Biochemist: Which surface does the binder cover on our target, an RxLR effector protein from the Patescibacteria group?

The target sequence: MKLGDFARKHKTLFWSTNAYDQLDERAVVEAVLNYGDWETVKELFSIIGIKRTAEVFREWTRPELSRTNYYPKITHYFRLYFDRYAH

The starting minibinder, 72 residues long: MSEEEEEEFEELAERIFSMIASEDERLVRRALREAQEAAEAYPDDPEKRREAEKLIGFAEALLEDLEEEAAQ

Predicted structure:
Amino acid sequence: MKLGDFARKHKTLFWSTNAYDQLDERAVVEAVLNYGDWETVKELFSIIGIKRTAEVFREWTRPELSRTNYYPKITHYFRLYFDRYAH
Amino acid sequence: MSEEEEEEFEELAERIFSMIASEDERLVRRALREAQEAAEAYPDDPEKRREAEKLIGFAEALLEDLEEEAAQ
């Protein structure tokens, strides 16, 4: 399944656009980690890989950033999760 | 939906998340039980149910790993 097909399947997470094939990876990861249920998160991992998901997440949650698009609780949990499972 | 219910849910969700983040098997097991109860406590609010179900999934995955680590 490609990212565009995944976004189309989960369109409630991407209500601001119908151009699902043009969504970038950052936008998909942010929406899924913030708003998706656990099964949707696992599905994302199967599509782009947990390692790549962690790279995108870590890039945009670095403490040096003045702001982030991730909720604080989501940031804390996925930092812990990826440290355990995405070396 | 009352403001009291919103505050109760937010406090509950924060406590559940803190127990998960502790990575302590007993606290994570308690967090799983409380998240399951929360998923049923707000029948009129699918957003709260969805949030509680995400906590259930996170707690289940972590608890399984902590149990495996303890068994060595």
């Amino acid at each position: 399944m490609k990212l565009g097909d995944f976004a189309r399947k989960h369109k409630t997470l991407f209500w601001s656009t119908n151009a699902y094939d043009q969504l970038d990876e950052r936008a998909v990861v942010e929406a899924v980690l913030n708003y998706g249920d656990w099964e949707t998160v696992k599905e994302l991992f199967s599509i782009i890989g947990i390692k790549r998901t962690a790279e995108v997440f870590r890039e945009w949650t670095r403490p040096e950033l003045s702001r982030t698009n991730y909720y604080p609780k989501i940031t804390h949990y996925f930092r812990l999760y990826f440290d355990r499972y995405a070396h | 939906m009352s403001e009291e219910e919103e505050e109760e849910f937010e406090e509950l969700a924060e406590r559940i998340f803190s127990m998960i983040a502790s990575e302590d098997e007993r606290l994570v097991r308690r967090a799983l039980r409380e998240a399951q109860e929360a998923a049923e406590a707000y029948p009129d609010d699918p957003e709260k149910r969805r949030e509680a179900e995400k906590l259930i999934g996170f707690a289940e995955a972590l608890l399984e790993d902590l149990e495996e680590e303890a068994a060595q």

Structural biologist: A mostly helical patch with a short loop, rich in aromatic side chains and carrying some charged ones. Every structure and binding outcome here is computed, and none is measured. Each design is compared with the parent sequence, meaning the best one so far.

Biochemist: Does L to E at position 62 reduce the binder's affinity?

Structural biologist: Yes, it reduces the predicted affinity. The edit puts a charge in place of a hydrophobic side chain on helix 3. Neither version docks reliably, so contacts cannot explain the result.

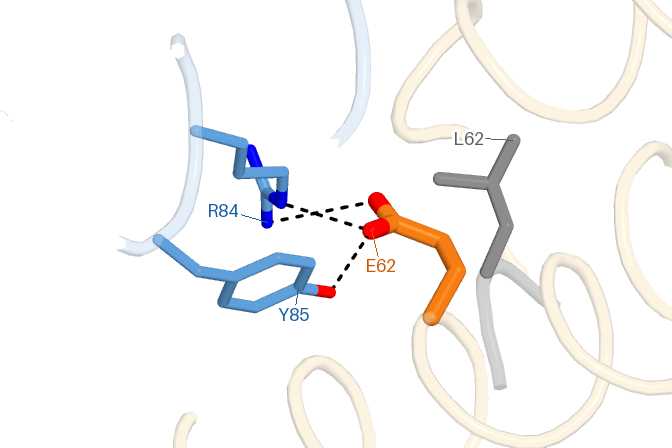
L to E at position 62 near target R84 and Y85, with the old side chain gray, the new one orange and target residues blue. Only one of the repeated predictions is pictured each time, with dashes for its possible hydrogen bonds; the text counts only contacts that most of the models share.

Biochemist: Take A to M at position 13, K to H at 54 and E to W at 69. Do they favour or disfavour binding?

Structural biologist: They disfavour predicted binding. Position 13 is on helix 1 and the others are on helix 3. The binder still has no settled placement, and no single edit can be blamed.

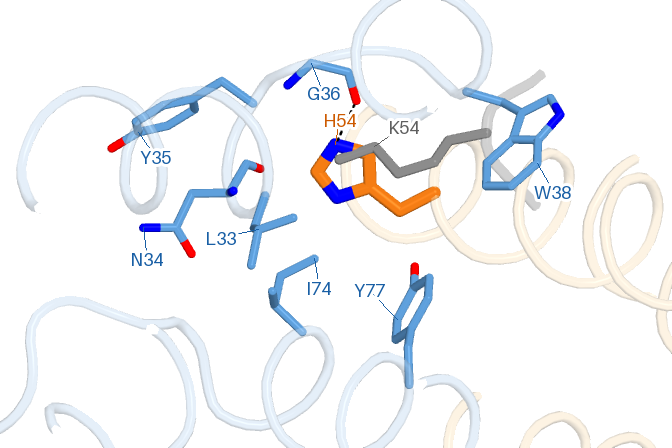
K to H at position 54, with target W38, I74 and Y77.

Biochemist: E to V at position 10, F to H at 17 and L to F at 62 would impair recognition. True?

Structural biologist: True, in the prediction. These edits on helices 1 and 3 leave the docking uncertain, with no contacts to interpret. The starting sequence remains the parent.

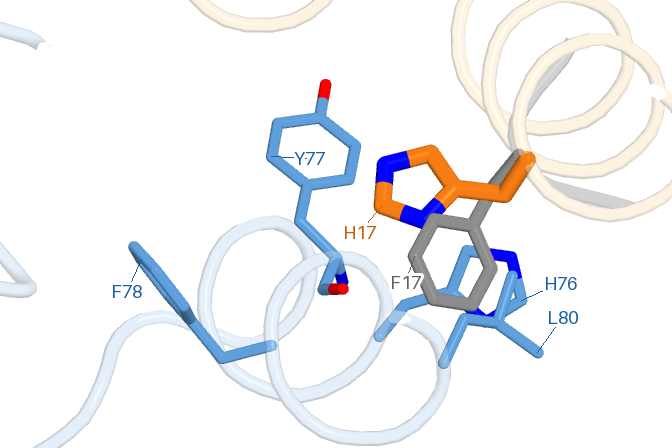
F to H at position 17, with the old binder laid onto the new pose beside target H76, Y77 and L80.

Biochemist: My colleague thinks K to L at position 54 makes a poorer binder. Is that so?

Structural biologist: No, it is predicted to bind more strongly, and it becomes the parent sequence. The binder now takes a defined position, with L54 on helix 3 resting against target W38. An indole ring probably suits leucine better than lysine, whose charge is costly to bury.

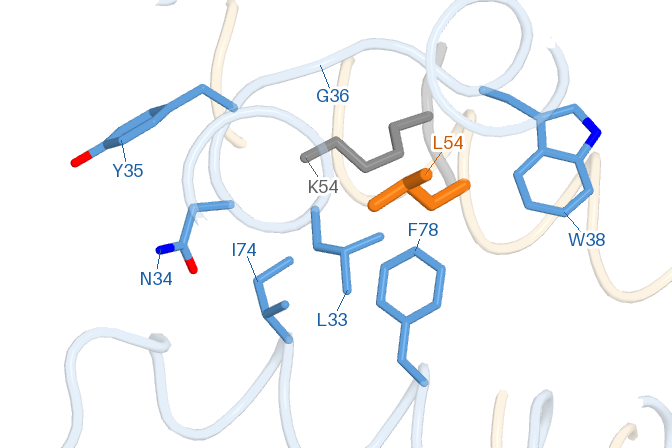
K to L at position 54, with target L33, W38 and I74.

Biochemist: Do E to D at position 6, A to Q at 13 and A to E at 41 reduce affinity?

Structural biologist: No, they raise the modelled affinity, and all are kept. Binder positions 6, on helix 1, and 41, on helix 2, have no lasting contact before or after. A13 grazes target Y77, whereas Q13 grazes target K73. Elsewhere, target Y77 exchanges binder E51 for L54 as a partner, and binder F58 leaves target W38 and gains L80. No edit can be credited alone.

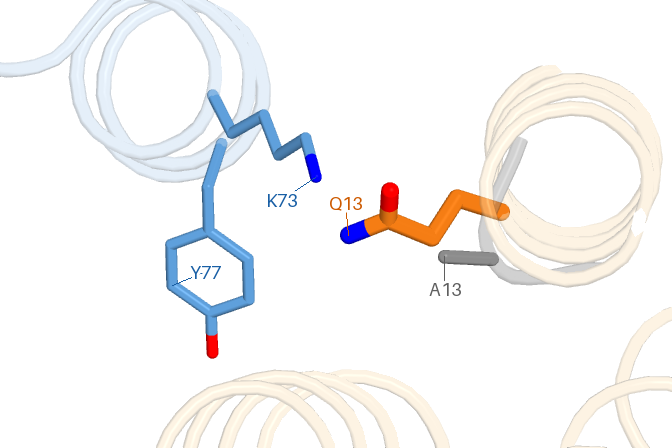
A to Q at position 13, with target K73 and Y77.

Biochemist: Comment on whether F to M at position 58 favours binding.

Structural biologist: It strongly disfavours computed binding. F58, on helix 3, nestles among target Y77, L80, Y81 and Y85, and with methionine the binder no longer docks reliably. A flexible chain probably cannot replace a flat ring among those tyrosines.

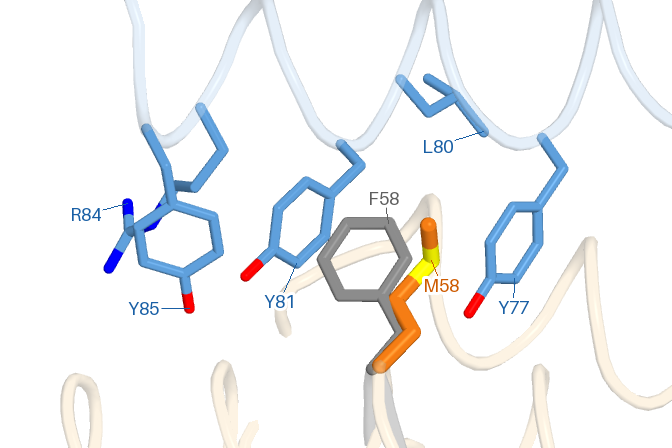
F to M at position 58, with target Y77, L80, Y81 and Y85.

Biochemist: F to W at position 58 would impair recognition. True?

Structural biologist: True, predicted recognition is severely impaired. Tryptophan is aromatic too, yet the defined fit against target Y77, L80, Y81 and Y85 disappears. I infer that the site selects for phenylalanine's size and shape.

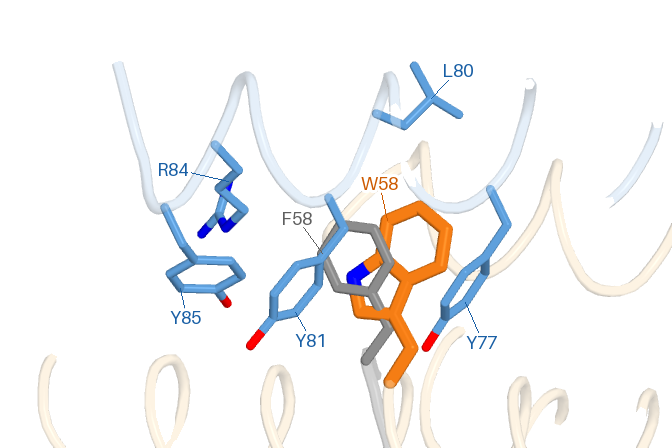
F to W at position 58, with target Y77, L80, Y81 and Y85.

Biochemist: My colleague expects weaker binding from F to A at position 17. Your opinion?

Structural biologist: The prediction agrees with your colleague. From helix 1, F17 lies across target H76, Y77 and L80, while alanine reaches only Y77. The lost hydrophobic coverage is the likely cost.

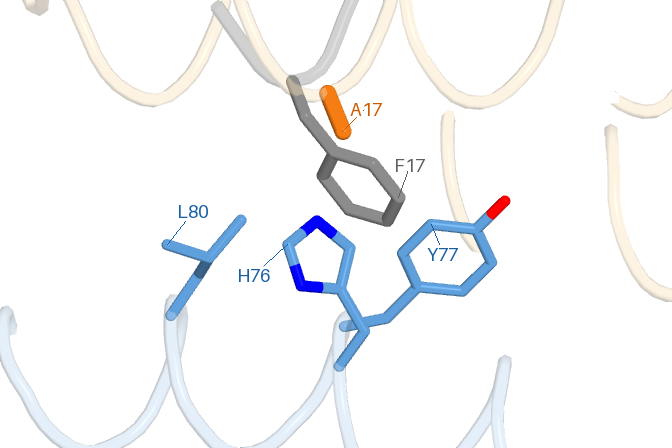
F to A at position 17, with target H76, Y77 and L80.

Biochemist: Do R to Q at position 50, F to V at 58 and D to Q at 65 lower affinity?

Structural biologist: Yes, predicted affinity falls sharply. All lie on helix 3. In the parent sequence, R50 hydrogen-bonds to the target backbone from L33 to G36, F58 sits among the tyrosines, and D65 hydrogen-bonds to target Y85. This design has no dependable placement, and the edits' effects cannot be separated.

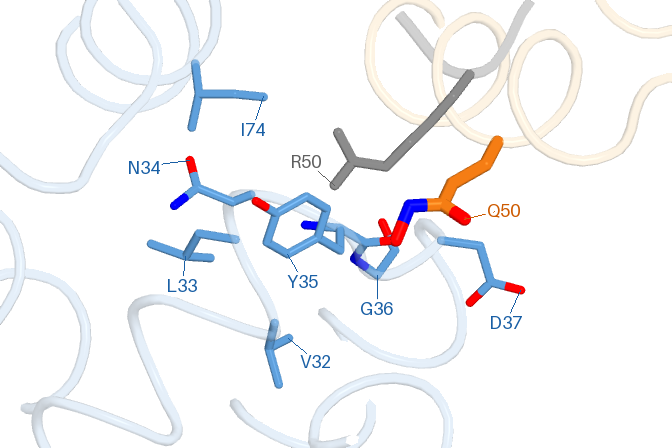
R to Q at position 50, with target L33, N34, Y35 and G36.

Biochemist: Does E to D at position 23 favour or disfavour binding?

Structural biologist: It disfavours binding in the model. Either acid in this binder loop forms a salt bridge with target R84, and binder E10 even gains one with target K73. The contacts do not explain the decline.

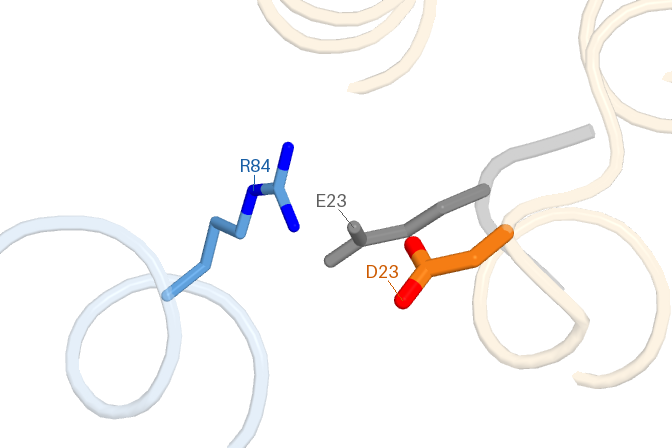
E to D at position 23, with target R84.

Biochemist: True or false: F to L at position 9 would impair recognition.

Structural biologist: True, as computed. Neither residue at this helix 1 position holds on to the target. However, binder L54 loses target Y77, and binder F58 shifts from target L80 to W38 and F78. The edit may act indirectly, through the packing of the binder's own helices.

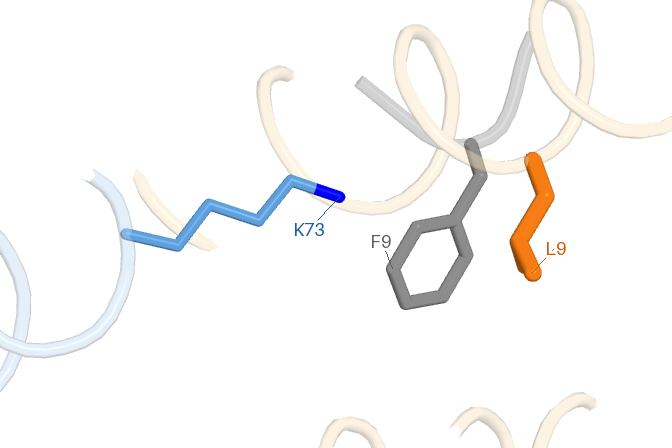
F to L at position 9, with target K73.

Biochemist: Is my colleague right that D to E at position 65 weakens binding?

Structural biologist: Yes, predicted binding is far weaker. D65 hydrogen-bonds to target Y85, but with glutamate the docking becomes uncertain. The charge is unchanged, so the extra length probably misplaces the carboxylate.

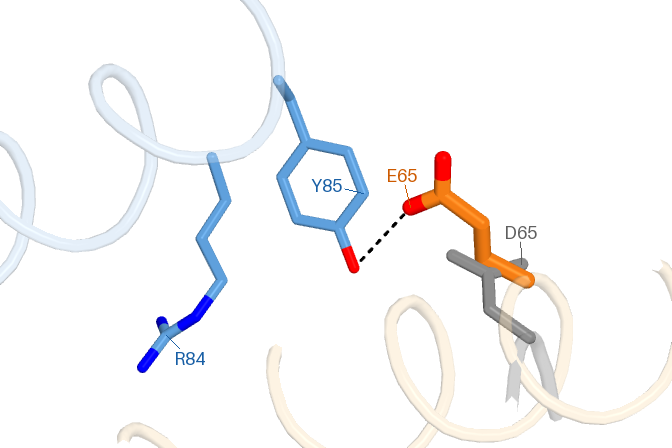
D to E at position 65, with target R84 and Y85.

Biochemist: Does Q to N at position 13 reduce affinity?

Structural biologist: Yes, the expected affinity drops. Both amides only brush target K73, though binder F58 loses its contact with target Y85. The shorter side chain may alter how the binder sits, but the local contacts say little.

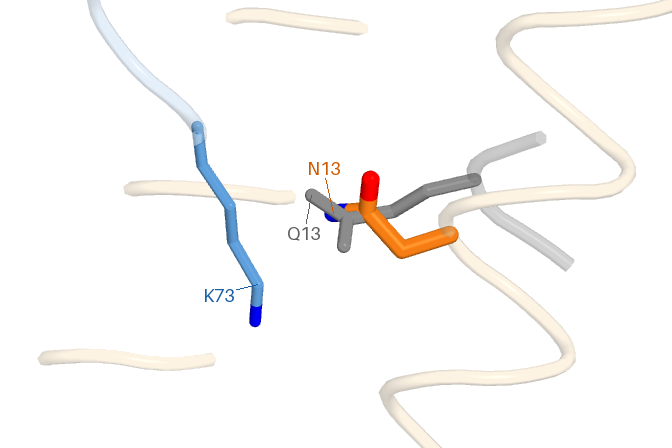
Q to N at position 13, with target K73.

Biochemist: Is A to T at position 61 favourable or unfavourable for binding?

Structural biologist: It is predicted to be favourable, and it joins the parent sequence. On helix 3, alanine scarcely reaches target Y85, while threonine packs against it, plausibly filling a gap. Binder E10 gains a salt bridge with target K73, Q13 closes on that same lysine, and R50 on target G36. Binder F58 and L62 give up contacts with Y85.

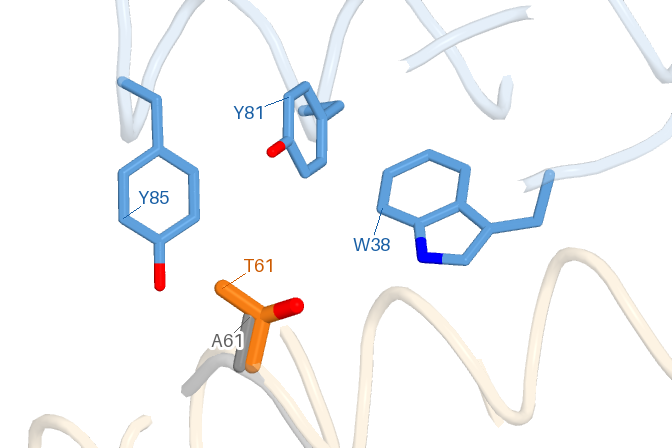
A to T at position 61, with target W38, Y81 and Y85.

Biochemist: In this new parent sequence, F to M at position 58 would impair recognition. True?

Structural biologist: True, and the predicted loss is large. The binder does dock, but methionine meets target W38, Y77 and F78, where phenylalanine meets Y77, L80 and Y81. The backbone of binder L54 also loses its hydrogen bond to Y77. The ring seems to help seat helix 3.

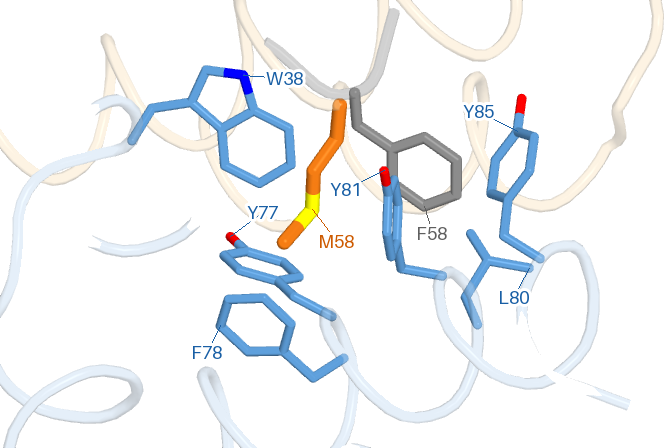
F to M at position 58, with target W38, Y77, F78, L80 and Y81.

Biochemist: My colleague suspects that L to K at position 54 gives poorer binding. Do you agree?

Structural biologist: Yes, modelled binding is much poorer. Lysine keeps target Y77 but loses W38, and it hydrogen-bonds to the target backbone at L33 and G36. Binder R50 loses its bonds to those very residues. Lysine thus appears to sacrifice hydrophobic packing while competing with the arginine.

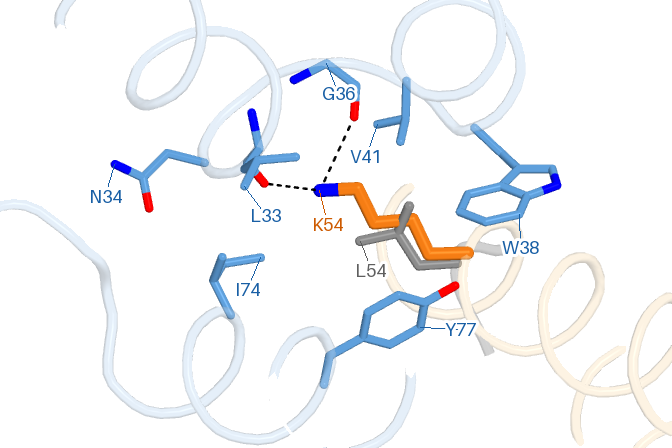
L to K at position 54, with target L33, G36, W38 and Y77.

Biochemist: Do F to L at position 17, R to N at 50 and L to F at 62 reduce affinity?

Structural biologist: Yes, computed affinity is greatly reduced. Binder L17 retains target H76, Y77 and L80, and F62 adds target Y81 and Y85 to R84. Binder N50, however, only skims target Y35, G36 and D37, without arginine's hydrogen bonds to the backbone. That is a plausible cause, but the edit is not isolated, and contacts around target K73 and Y77 also rearrange.

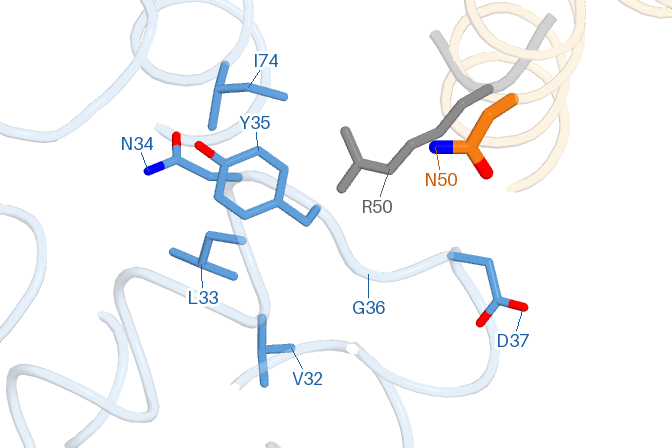
R to N at position 50, with target L33, N34, Y35, G36 and D37.

Biochemist: Comment on whether M to G at position 1 favours or disfavours binding.

Structural biologist: It favours predicted binding and is carried forward. Neither residue at the binder's N-terminus makes a persistent contact with the target, so the interface offers no explanation.

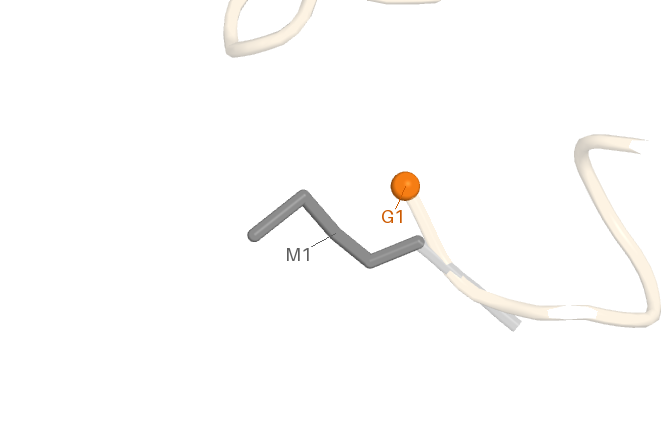
M to G at position 1, with no target residue close enough to be drawn.

Biochemist: E to D at position 10, E to A at 14 and F to M at 58 would impair recognition. True?

Structural biologist: True, recognition is predicted to suffer badly. On helix 1, D10 forms a salt bridge with target K73 where E10 lies against it, and A14 loses the faint touch of E14 on that lysine. Binder M58 loses target L80 and gains W38 and F78, and the bond from the binder's L54 backbone to target Y77 goes again. New hydrogen bonds from binder Q13 to target K73 and Y77 apparently do not compensate. Methionine is the likeliest cause, given its effect alone.

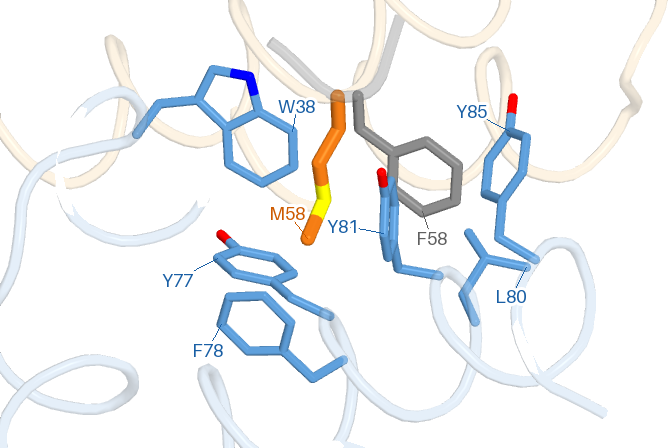
F to M at position 58, with target W38, Y77, F78, L80 and Y81.

Biochemist: Which design is best overall?

Structural biologist: The one combining M to G at position 1, E to D at 6, A to Q at 13, A to E at 41, K to L at 54 and A to T at 61. It is predicted to bind far better than the start, with a confidently modelled interface.

Its sequence: GSEEEDEEFEELQERIFSMIASEDERLVRRALREAQEAAEEYPDDPEKRREAELLIGFAETLLEDLEEEAAQ

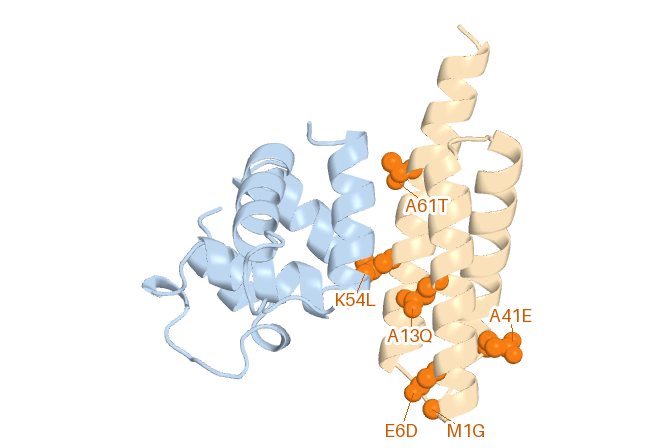
The whole final complex, with the target pale blue, the binder pale orange and side chains that differ from the start as orange spheres.

Biochemist: So what does this target want from a binder?

Structural biologist: The predictions favour a hydrophobic centre, mostly on helix 3: leucine at 54 against target W38 and Y77, leucine at 55 against Y77, and phenylalanine at 58 among Y77, L80 and Y81. Phenylalanine at 17 covers target H76, Y77 and L80 from helix 1, while threonine at 61 meets target Y85 and leucine at 62 meets R84.

Around that centre, they favour polar side chains of the appropriate length: aspartate at 65 for target Y85, glutamate at 23 for R84 and glutamine at 13 beside K73. Arginine at 50 bonds to the target backbone from L33 to G36, and glutamates at 10 and 69 meet target K73 and R84 respectively, though none of these is edited alone.

The predictions argue most strongly against methionine or tryptophan at 58, lysine at 54 and glutamate at 65. They also disfavour alanine at 17, leucine at 9, asparagine at 13 and aspartate at 23, so even a chemically conservative edit can be costly on this surface.